# Changing a nanobody step by step against a DUF1805 domain-containing protein

The target is a DUF1805 domain-containing protein, and the sequence below may be one domain of it. The binder is a nanobody, a single antibody domain that reaches its target mainly through three loops, CDR1, CDR2 and CDR3. Residues are numbered sequentially along each chain as shown.

Target sequence: MVVYVSLSIIVVKLIKQEGKKFFGIKVDLGNAPLLIIKGESGYVMCGYLNINVAEKLGDIAAMVRGVKTIDEILDKEIYAVTSKAKELGIREGMKVHEILKLL

Starting nanobody: QVQLQESGGGLVQPGGSLRLSCAASGSITIFSSTGWYRQAPGKQRELVAAINARGQLYYADSVKGRFTISRDNAKNTVYLQMNSLKPEDTAVYYCTAYYRKDGADYWGQGTQVTVSS

Backbone model:
């Protein structure tokens, strides 16, 4: 009998805020996790993702740094934003939990 | 082409109030976001307050309940009402606006606010 075990873990967490649903996604990559909070129209990314690619694709996206859990993202200040996110009034220095309603 | 002009800074005692104004050279309705940042000596610039085109507001935790951002579209002016001022509010305050057609942020020259007895 051969048993195969995945060494990767994907966690999806439902976040409800102000009547809206958001999905926190964590992928354990070994040294640090890949982290996203996805809303209906846009998302918050961690440093593993490329903000310049998101900009070229026309995404509504904001980036944070220095996070290891989905919940830590909520209290982080936005480090970078795409132009489409800025059109919604999302700016560097804003805390994520305050702008989720715009995603 | 777009210019932002700040006014209303000055010296005030702790507990006092000031109202900062930021006049735009054109219609402020072209901006998707307007707001105020501040920078104290030796510190990084920080966001204080912002208002987007839909009128949604943002405040830094350090100023919630004391500061109010507003805009007057007829006067093309954004205001920052600062109440219950503390020495920690001492900084140069900058007005900023984002214009989506340029893809650019515009900044005023800054106005000094000093809270000291």
């Amino acid at each position: 009998m051969v048993v195969y075990v995945s060494l990767s873990i994907i966690v999806v967490k439902l976040i409800k805020q102000e009547g809206k649903k958001f999905f926190g996604i964590k992928v354990d990559l070994g040294n640090a996790p890949l982290l996203i909070i996805k809303g209906e129209s846009g998302y918050v990314m961690c440093g593993y993702l490329n903000i310049n690619v998101a900009e070229k694709l026309g995404d509504i996206a904001a980036m944070v740094r220095g996070v290891k859990t989905i919940d830590e993202i909520l209290d982080k200040e936005i480090y970078a934003v795409t132009s489409k996110a800025k059109e919604l009034g999302i700016r560097e220095g804003m805390k994520v939990h305050e702008i989720l309603k715009l995603l | 082409q777009v210019q932002l002009q700040e006014s209303g800074g000055g010296l005030v005692q702790p507990g006092g109030s000031l109202r900062l104004s930021c006049a735009a050279s054109g219609s402020i309705t072209i901006f998707s976001s307007t707001g105020w940042y501040r920078q104290a000596p030796g510190k990084q610039r920080e966001l204080v307050a912002a208002i987007n085109a839909r009128g949604q507001l943002y405040y830094a935790d350090s100023v919630k309940g004391r500061f109010t951002i507003s805009r007057d579209n007829a006067k093309n002016t954004v205001y920052l009402q600062m109440n219950s001022l503390k020495p920690e509010d001492t900084a140069v305050y900058y007005c900023t606006a984002y214009y989506r057609k340029d893809g650019a942020d515009y900044w005023g020259q800054g106005t000094q606010v000093t809270v000291s007895s």

All structures and binding effects described here were computed by a model, not measured at the bench. Whether any of these designs really binds is unknown.

In its modelled pose, the starting nanobody sat on a helix end, the loop after it, and a second helix of the target. From CDR1, the side chain of Ser32 hydrogen-bonded to the backbone of the target's Lys86, while Ser33 bonded to the target's Arg91. From CDR2, Asn52 reached the backbone of the target's Leu88, and Tyr58 lay against the target's Met94 and Glu98. From CDR3, Tyr98 and Arg100 rested on the target's Glu87, and Asp105 formed salt bridges with the target's Lys86 and Arg91. The framework helped too: Leu47 packed against the target's Gly93 and Met94, and Asp61 paired with the target's Lys95.

Each step below changed the parent sequence, meaning the best design so far. A mutation was carried forward only if the new design was predicted to bind better.

1. The mutation was Tyr98→Glu in CDR3. As far as binding the target goes, it was predicted to be strongly detrimental, so the parent sequence stayed as it was. The binder's Tyr98 had packed against the target's Lys86 and Glu87. With glutamate there, the model did not settle on a clear placement, so no new contacts can be read. A likely reason is that a charged side chain replaced an uncharged ring beside the target's own acidic Glu87.

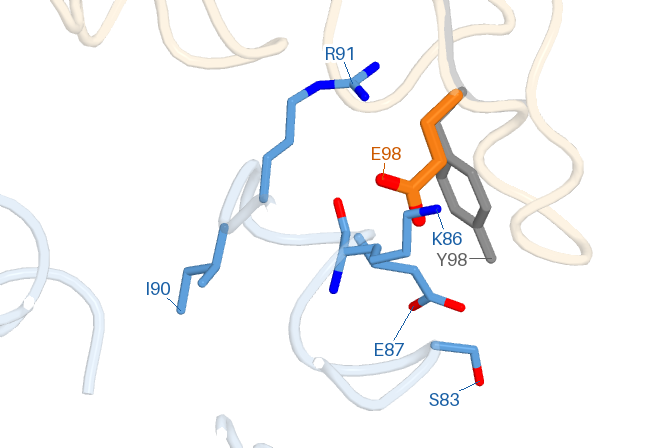
Tyr98→Glu laid onto the earlier design's pose, with the old side chain in gray, the new one in orange, and the target's Ser83, Lys86, Glu87, Ile90 and Arg91 in blue. Only one of the repeated predictions is pictured each time, with dashes for its possible hydrogen bonds; the text counts only contacts that most of the models share.

2. Two CDR3 mutations were made together, Ala97→Gly and Asp105→Arg. Once they were in place, the interaction with the target was predicted to be severely undermined, and neither was kept. Ala97 had only brushed the target's Arg91, whereas Asp105 had formed salt bridges with the target's Lys86 and Arg91. The variant's pose was too uncertain to show what replaced them. Arginine probably turned attraction into repulsion by facing two basic residues with a third, though the pair was not tested apart.

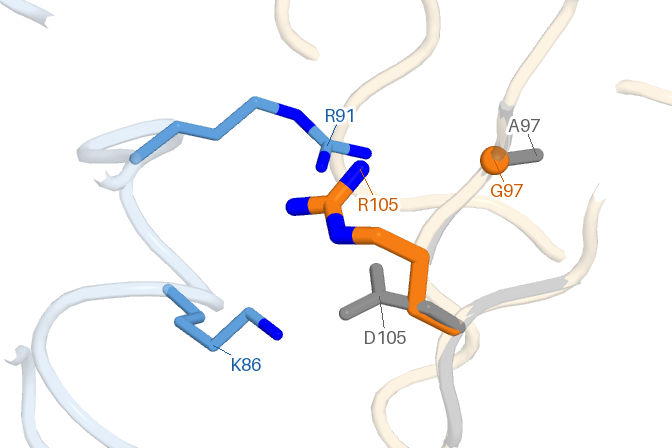
Asp105→Arg and Ala97→Gly laid onto the earlier design's pose, near the target's Lys86 and Arg91.

3. This step paired Tyr58→His in CDR2 with Tyr98→Lys in CDR3. The variant was predicted to bind the target far worse than the parent sequence, which was retained. Tyr58 had packed against the target's Met94 and Glu98, and its side chain had hydrogen-bonded to the backbone of the target's Lys95. Tyr98 had covered the target's Lys86 and Glu87. No dependable arrangement emerged for either replacement. Lysine may have suffered from placing a positive charge near the target's Lys86, but the share of each mutation is unknown.

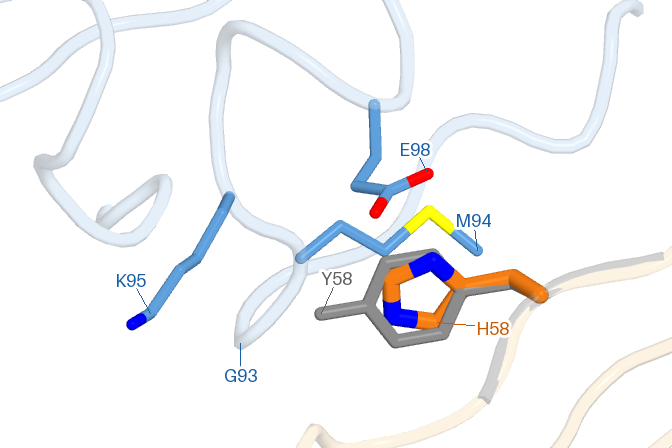
Tyr58→His laid onto the earlier design's pose, near the target's Gly93, Met94, Lys95 and Glu98.

4. Here Tyr58→Phe was combined with Tyr98→Arg. The variant was a drop: it was predicted to bind the target far worse, and the parent sequence went on unchanged. Phenylalanine keeps the aromatic ring of Tyr58 but lacks its hydroxyl, so it could not have remade the side-chain hydrogen bond to the backbone of the target's Lys95. That loss may have contributed, as may the positive charge brought to position 98. The modelled interface was too unsettled to separate the two.

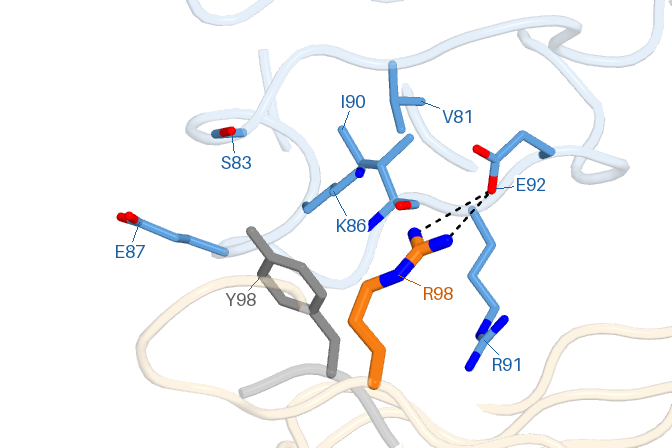
Tyr98→Arg, with the target's Val81, Ser83, Lys86, Glu87, Ile90, Arg91 and Glu92.

5. The mutations were Asn52→Tyr in CDR2 and Ala97→Met in CDR3. Put simply, they were predicted to make this binder stick to the target much less tightly, and both were set aside. The side chain of Asn52 had hydrogen-bonded to the backbone of the target's Leu88, while Ala97 had only a slight contact with the target's Arg91. Both replacements are considerably larger, so crowding is a reasonable inference. The model gave no reliable view of where they went.

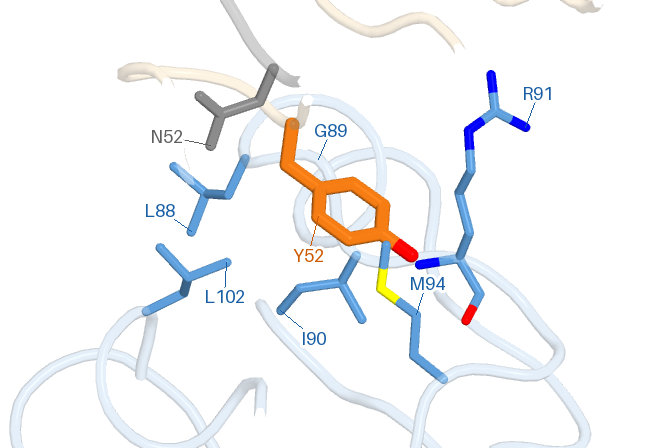
Asn52→Tyr laid onto the earlier design's pose, near the target's Leu88, Gly89, Ile90, Arg91, Met94 and Leu102.

6. Ser33→Gln in CDR1 was joined with Tyr98→Asp in CDR3. In silico, the variant's affinity declined sharply relative to the parent sequence, which therefore stood. Ser33 had bonded to the target's Arg91 through both its backbone and its side chain, and Tyr98 had packed against the target's Lys86 and Glu87. The new contacts could not be resolved. Aspartate probably sat poorly beside the acidic Glu87 of the target, although the longer glutamine may also have done harm.

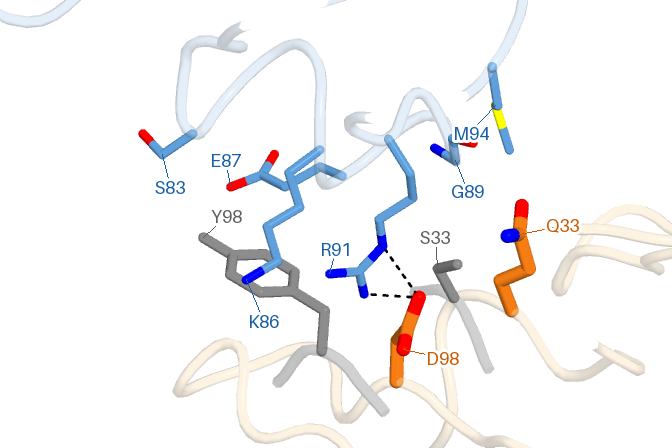
Tyr98→Asp and Ser33→Gln, with the target's Ser83, Lys86, Glu87, Gly89, Arg91 and Met94.

7. A single CDR3 mutation was made, Tyr99→Ser. As far as binding the target goes, it was predicted to be beneficial, and Ser99 became part of the parent sequence. Neither the tyrosine nor the serine held a lasting contact with the target. The visible change was next door, where the binder's Arg100 gained a salt bridge with the target's Glu87. The smaller serine may have given its neighbor more freedom, but the contacts do not establish this.

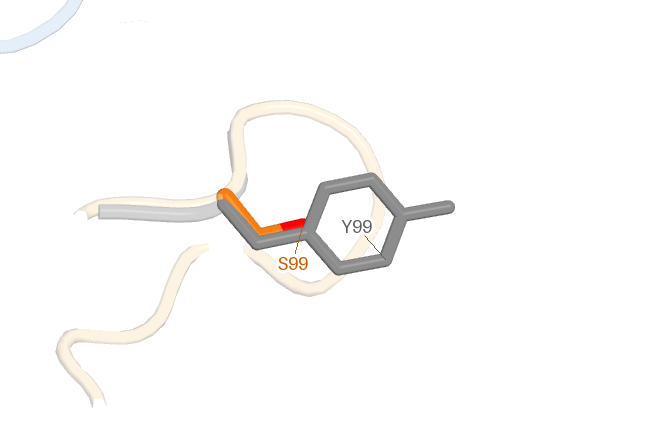
Tyr99→Ser, with no target residue close enough to be drawn.

8. With Ser99 in place, Tyr98→Gly and Arg100→Leu were made together. Once they were, the interaction with the target was predicted to be severely undermined, and neither was carried forward. Tyr98 had packed against the target's Lys86 and Glu87. Arg100 had packed against and paired with Glu87, while lying near the like-charged Lys84 of the target. The variant's own contacts were unclear. Glycine's extra backbone flexibility may have loosened the loop, but the pairing leaves the cause open.

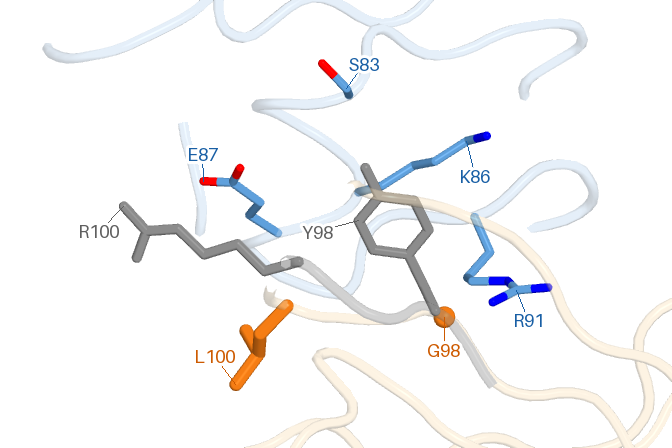
Tyr98→Gly and Arg100→Leu, with the target's Ser83, Lys86, Glu87 and Arg91.

9. Tyr58→Val was combined with Arg100→His. The variant was predicted to bind the target worse, a plain loss, and the parent sequence was kept. Val58 packed against the target's Glu98 and Ile99 but gave up Met94 and the hydrogen bond to the backbone of Lys95. His100 still packed against the target's Glu87, with a hydrogen bond in place of the salt bridge. Small gains by Asn52, Gln56 and Leu57 came with the loss of the Ser32 and Ser33 hydrogen bonds. Valine's smaller, nonpolar side chain probably could not do all that Tyr58 had done.

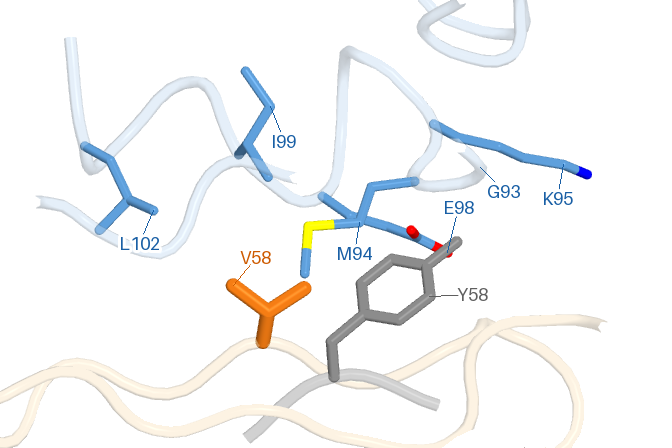
Tyr58→Val, with the target's Gly93, Met94, Lys95, Glu98, Ile99 and Leu102.

10. The pair was Ser33→Gly in CDR1 and Tyr58→Arg in CDR2. The variant was another for the discard pile: it was predicted to bind the target far worse, so Ser33 and Tyr58 remained. Ser33 had bonded to the target's Arg91, and Tyr58 had spanned the target's Met94, Lys95 and Glu98. Glycine has no side chain with which to replace serine's bond, which may explain part of the decline. The model offered no firm picture of the altered interface, and the effect of Arg58 cannot be separated out.

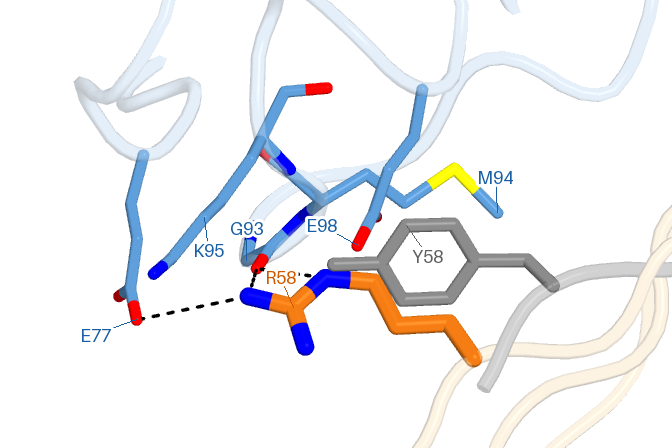
Tyr58→Arg, with the target's Glu77, Gly93, Met94, Lys95 and Glu98.

11. Tyr58→Arg was made again, this time with Tyr98→Trp. Put simply, the two were predicted to make this binder stick to the target much less tightly, and the parent sequence did not change. Tryptophan kept an aromatic group at position 98, but a bulkier one. Arginine put a positive charge where Tyr58 had met the backbone of the target's Lys95, so repulsion from that lysine is one possible cause. The resulting contacts were too uncertain to confirm it.

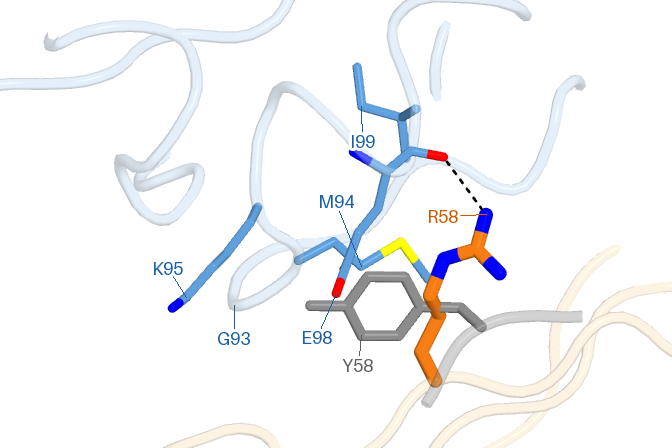
Tyr58→Arg, with the target's Gly93, Met94, Lys95, Glu98 and Ile99.

12. Two CDR3 side chains were cut back together, Tyr98→Ala and Arg100→Ala. In silico, the variant's affinity improved over the parent sequence, and both alanines were carried forward. Ala98 packed against the target's Arg91, while Ala100 kept only a trace of contact with Glu87. Thr96 gained a hydrogen bond to the target's Arg91, Asp105 packed against Lys86, and Tyr58 reached Ile99. Against this, Ser33 lost its backbone bond to Arg91, Tyr58 lost its bond to Lys95, and the binder's Lys64 lost its salt bridge with Glu98. Less bulk may have let the loop settle closer, but contacts this mixed do not fully explain the gain.

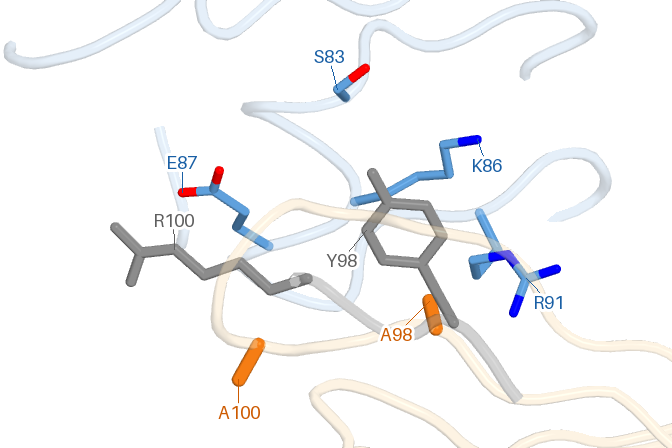
Tyr98→Ala and Arg100→Ala, with the target's Ser83, Lys86, Glu87 and Arg91.

13. Ala97→Asp and Asp105→Trp were made on this new parent. As far as binding the target goes, the pair was predicted to be strongly detrimental, and both were dropped. Asp105 had packed against the target's Lys86 and formed salt bridges with Lys86 and Arg91. Tryptophan carries no charge to pair with those basic residues, a likely reason for the loss. An acid at position 97 did not make up for it, and the uncertain pose hides any further detail.

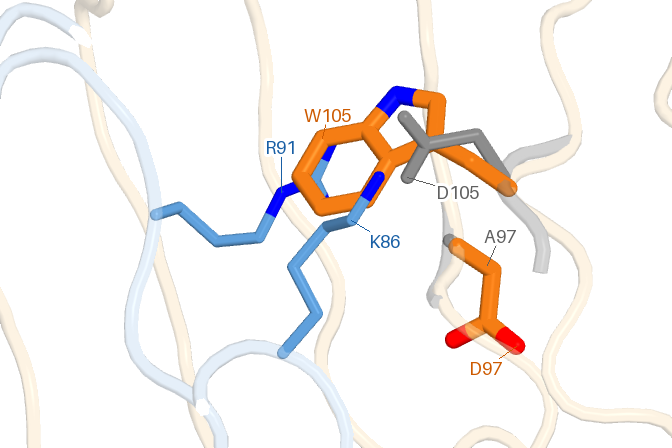
Asp105→Trp and Ala97→Asp laid onto the earlier design's pose, near the target's Lys86 and Arg91.

14. Leu57→Thr in CDR2 was tried alone. Once it was made, the interaction with the target was predicted to be severely undermined, so Leu57 stayed. Neither side chain touched the target steadily. Elsewhere, Lys64 regained its salt bridge with the target's Glu98 and Thr96 packed against Arg91, while Ala98 lost its packing there. These shifts do not account for so large a decline. Exchanging a greasy side chain for a polar one may have disturbed the loop itself, but that is only a guess.

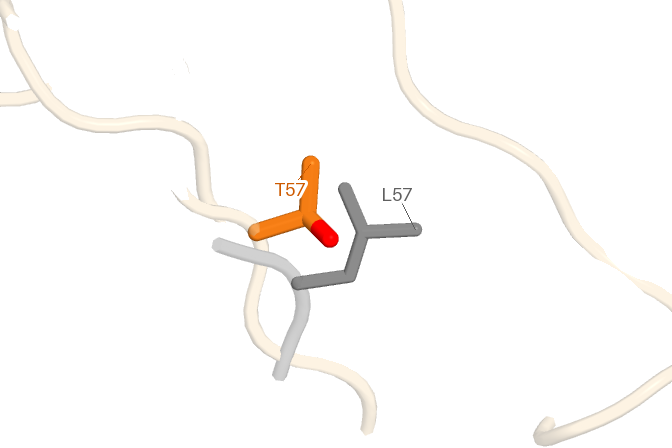
Leu57→Thr, with no target residue close enough to be drawn.

15. Gln56→Asp in CDR2 was paired with Asp105→Glu in CDR3. The variant was predicted to bind the target better, and both mutations joined the parent sequence. Gln56 had hardly met the target's Lys101, whereas Asp56 formed a salt bridge with it. Glu105 kept the salt bridges to the target's Lys86 and Arg91 and packed against both. Arg54 also packed against the target's Leu102, despite lying near the like-charged Lys101. Acids facing basic residues fit the gain well, though the two mutations were not scored separately.

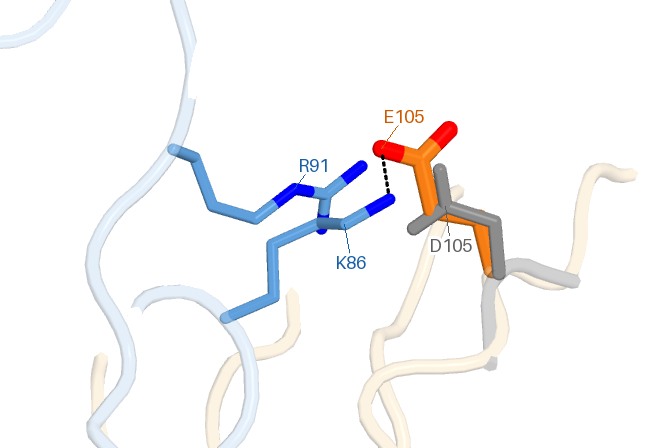
Asp105→Glu, with the target's Lys86 and Arg91.

16. Asp56→Ser was combined with Asp102→Trp in CDR3. The variant was no keeper: it was predicted to bind the target far worse, and both aspartates remained. Asp56 had held a salt bridge with the target's Lys101, while Asp102 had made only slight contact with Ser83 and Glu87. Serine is uncharged and could not have kept that salt bridge, which may explain part of the loss. The bulky Trp102 may explain the rest, and the unclear pose does not decide between them.

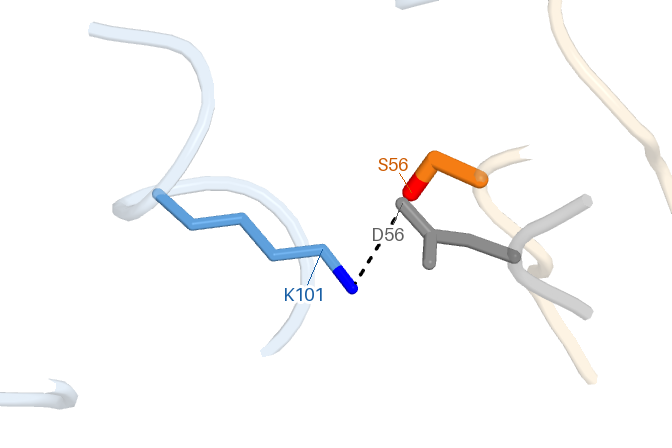
Asp56→Ser, with the target's Lys101.

17. Ser33→Tyr in CDR1 was paired with Ala50→His in CDR2. Put simply, they were predicted to make this binder stick to the target much less tightly, and neither was kept. Ser33 had packed against the target's Gly89 and Arg91 and hydrogen-bonded to Arg91, while Ala50 had lightly met Met94. Both new side chains are much larger, so a clash in a close-fitting area is plausible. No trustworthy arrangement was available to test that idea.

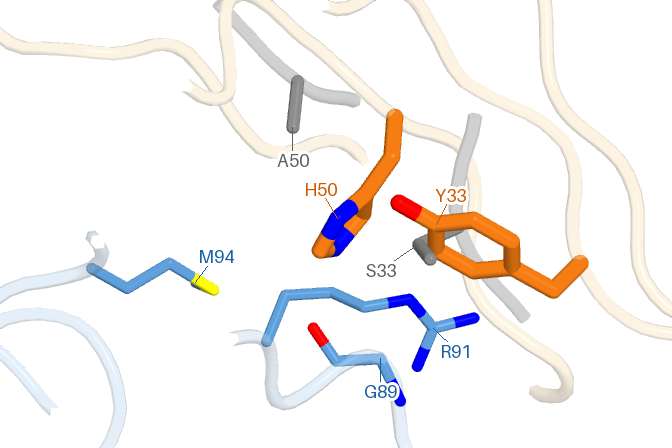
Ser33→Tyr and Ala50→His, with the target's Gly89, Arg91 and Met94.

The best design overall was the parent sequence left by step 15. It carries Gln56→Asp, Tyr98→Ala, Tyr99→Ser, Arg100→Ala and Asp105→Glu, and it was predicted to bind far better than the starting nanobody.

Best design: QVQLQESGGGLVQPGGSLRLSCAASGSITIFSSTGWYRQAPGKQRELVAAINARGDLYYADSVKGRFTISRDNAKNTVYLQMNSLKPEDTAVYYCTAASAKDGAEYWGQGTQVTVSS

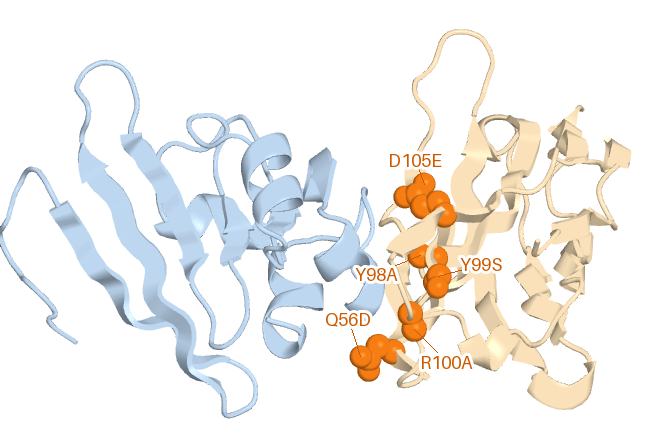
The whole final complex, with the target in pale blue, the binder in pale orange, and the side chains that differ from the start as orange spheres.

## What this target wants from a binder

The predictions favor acids where the target is basic. Position 105 faces the target's Lys86 and Arg91: aspartate and glutamate both served there, while the designs with arginine or tryptophan fell far behind. Position 56 appears to want an acid for the target's Lys101, though aspartate arrived and left in company with other mutations. Asp61, never changed, kept its salt bridge with the target's Lys95.

They also favor keeping Tyr58, which packs against the target's Met94, Glu98 and Ile99. Histidine, phenylalanine, valine and arginine all appeared there in weaker designs, but always beside a second mutation. Ser33, close to the target's Gly89 and Arg91, follows the same pattern: glutamine, glycine and tyrosine each came with a loss, never alone. A small, polar side chain is the cautious choice.

At position 98, avoid charge. Glutamate failed alone, and lysine, arginine and aspartate failed in pairs. Alanine was accepted together with Ala100, so an aromatic ring is not essential, yet glycine and tryptophan fared badly in their own pairings. Large side chains at positions 33, 50, 52 and 102 also look risky, with the same caution about paired mutations.

Finally, residues that do not touch the target can still matter. Tyr99→Ser was predicted to help and Leu57→Thr to hurt, each on its own and without a steady contact at the mutated position.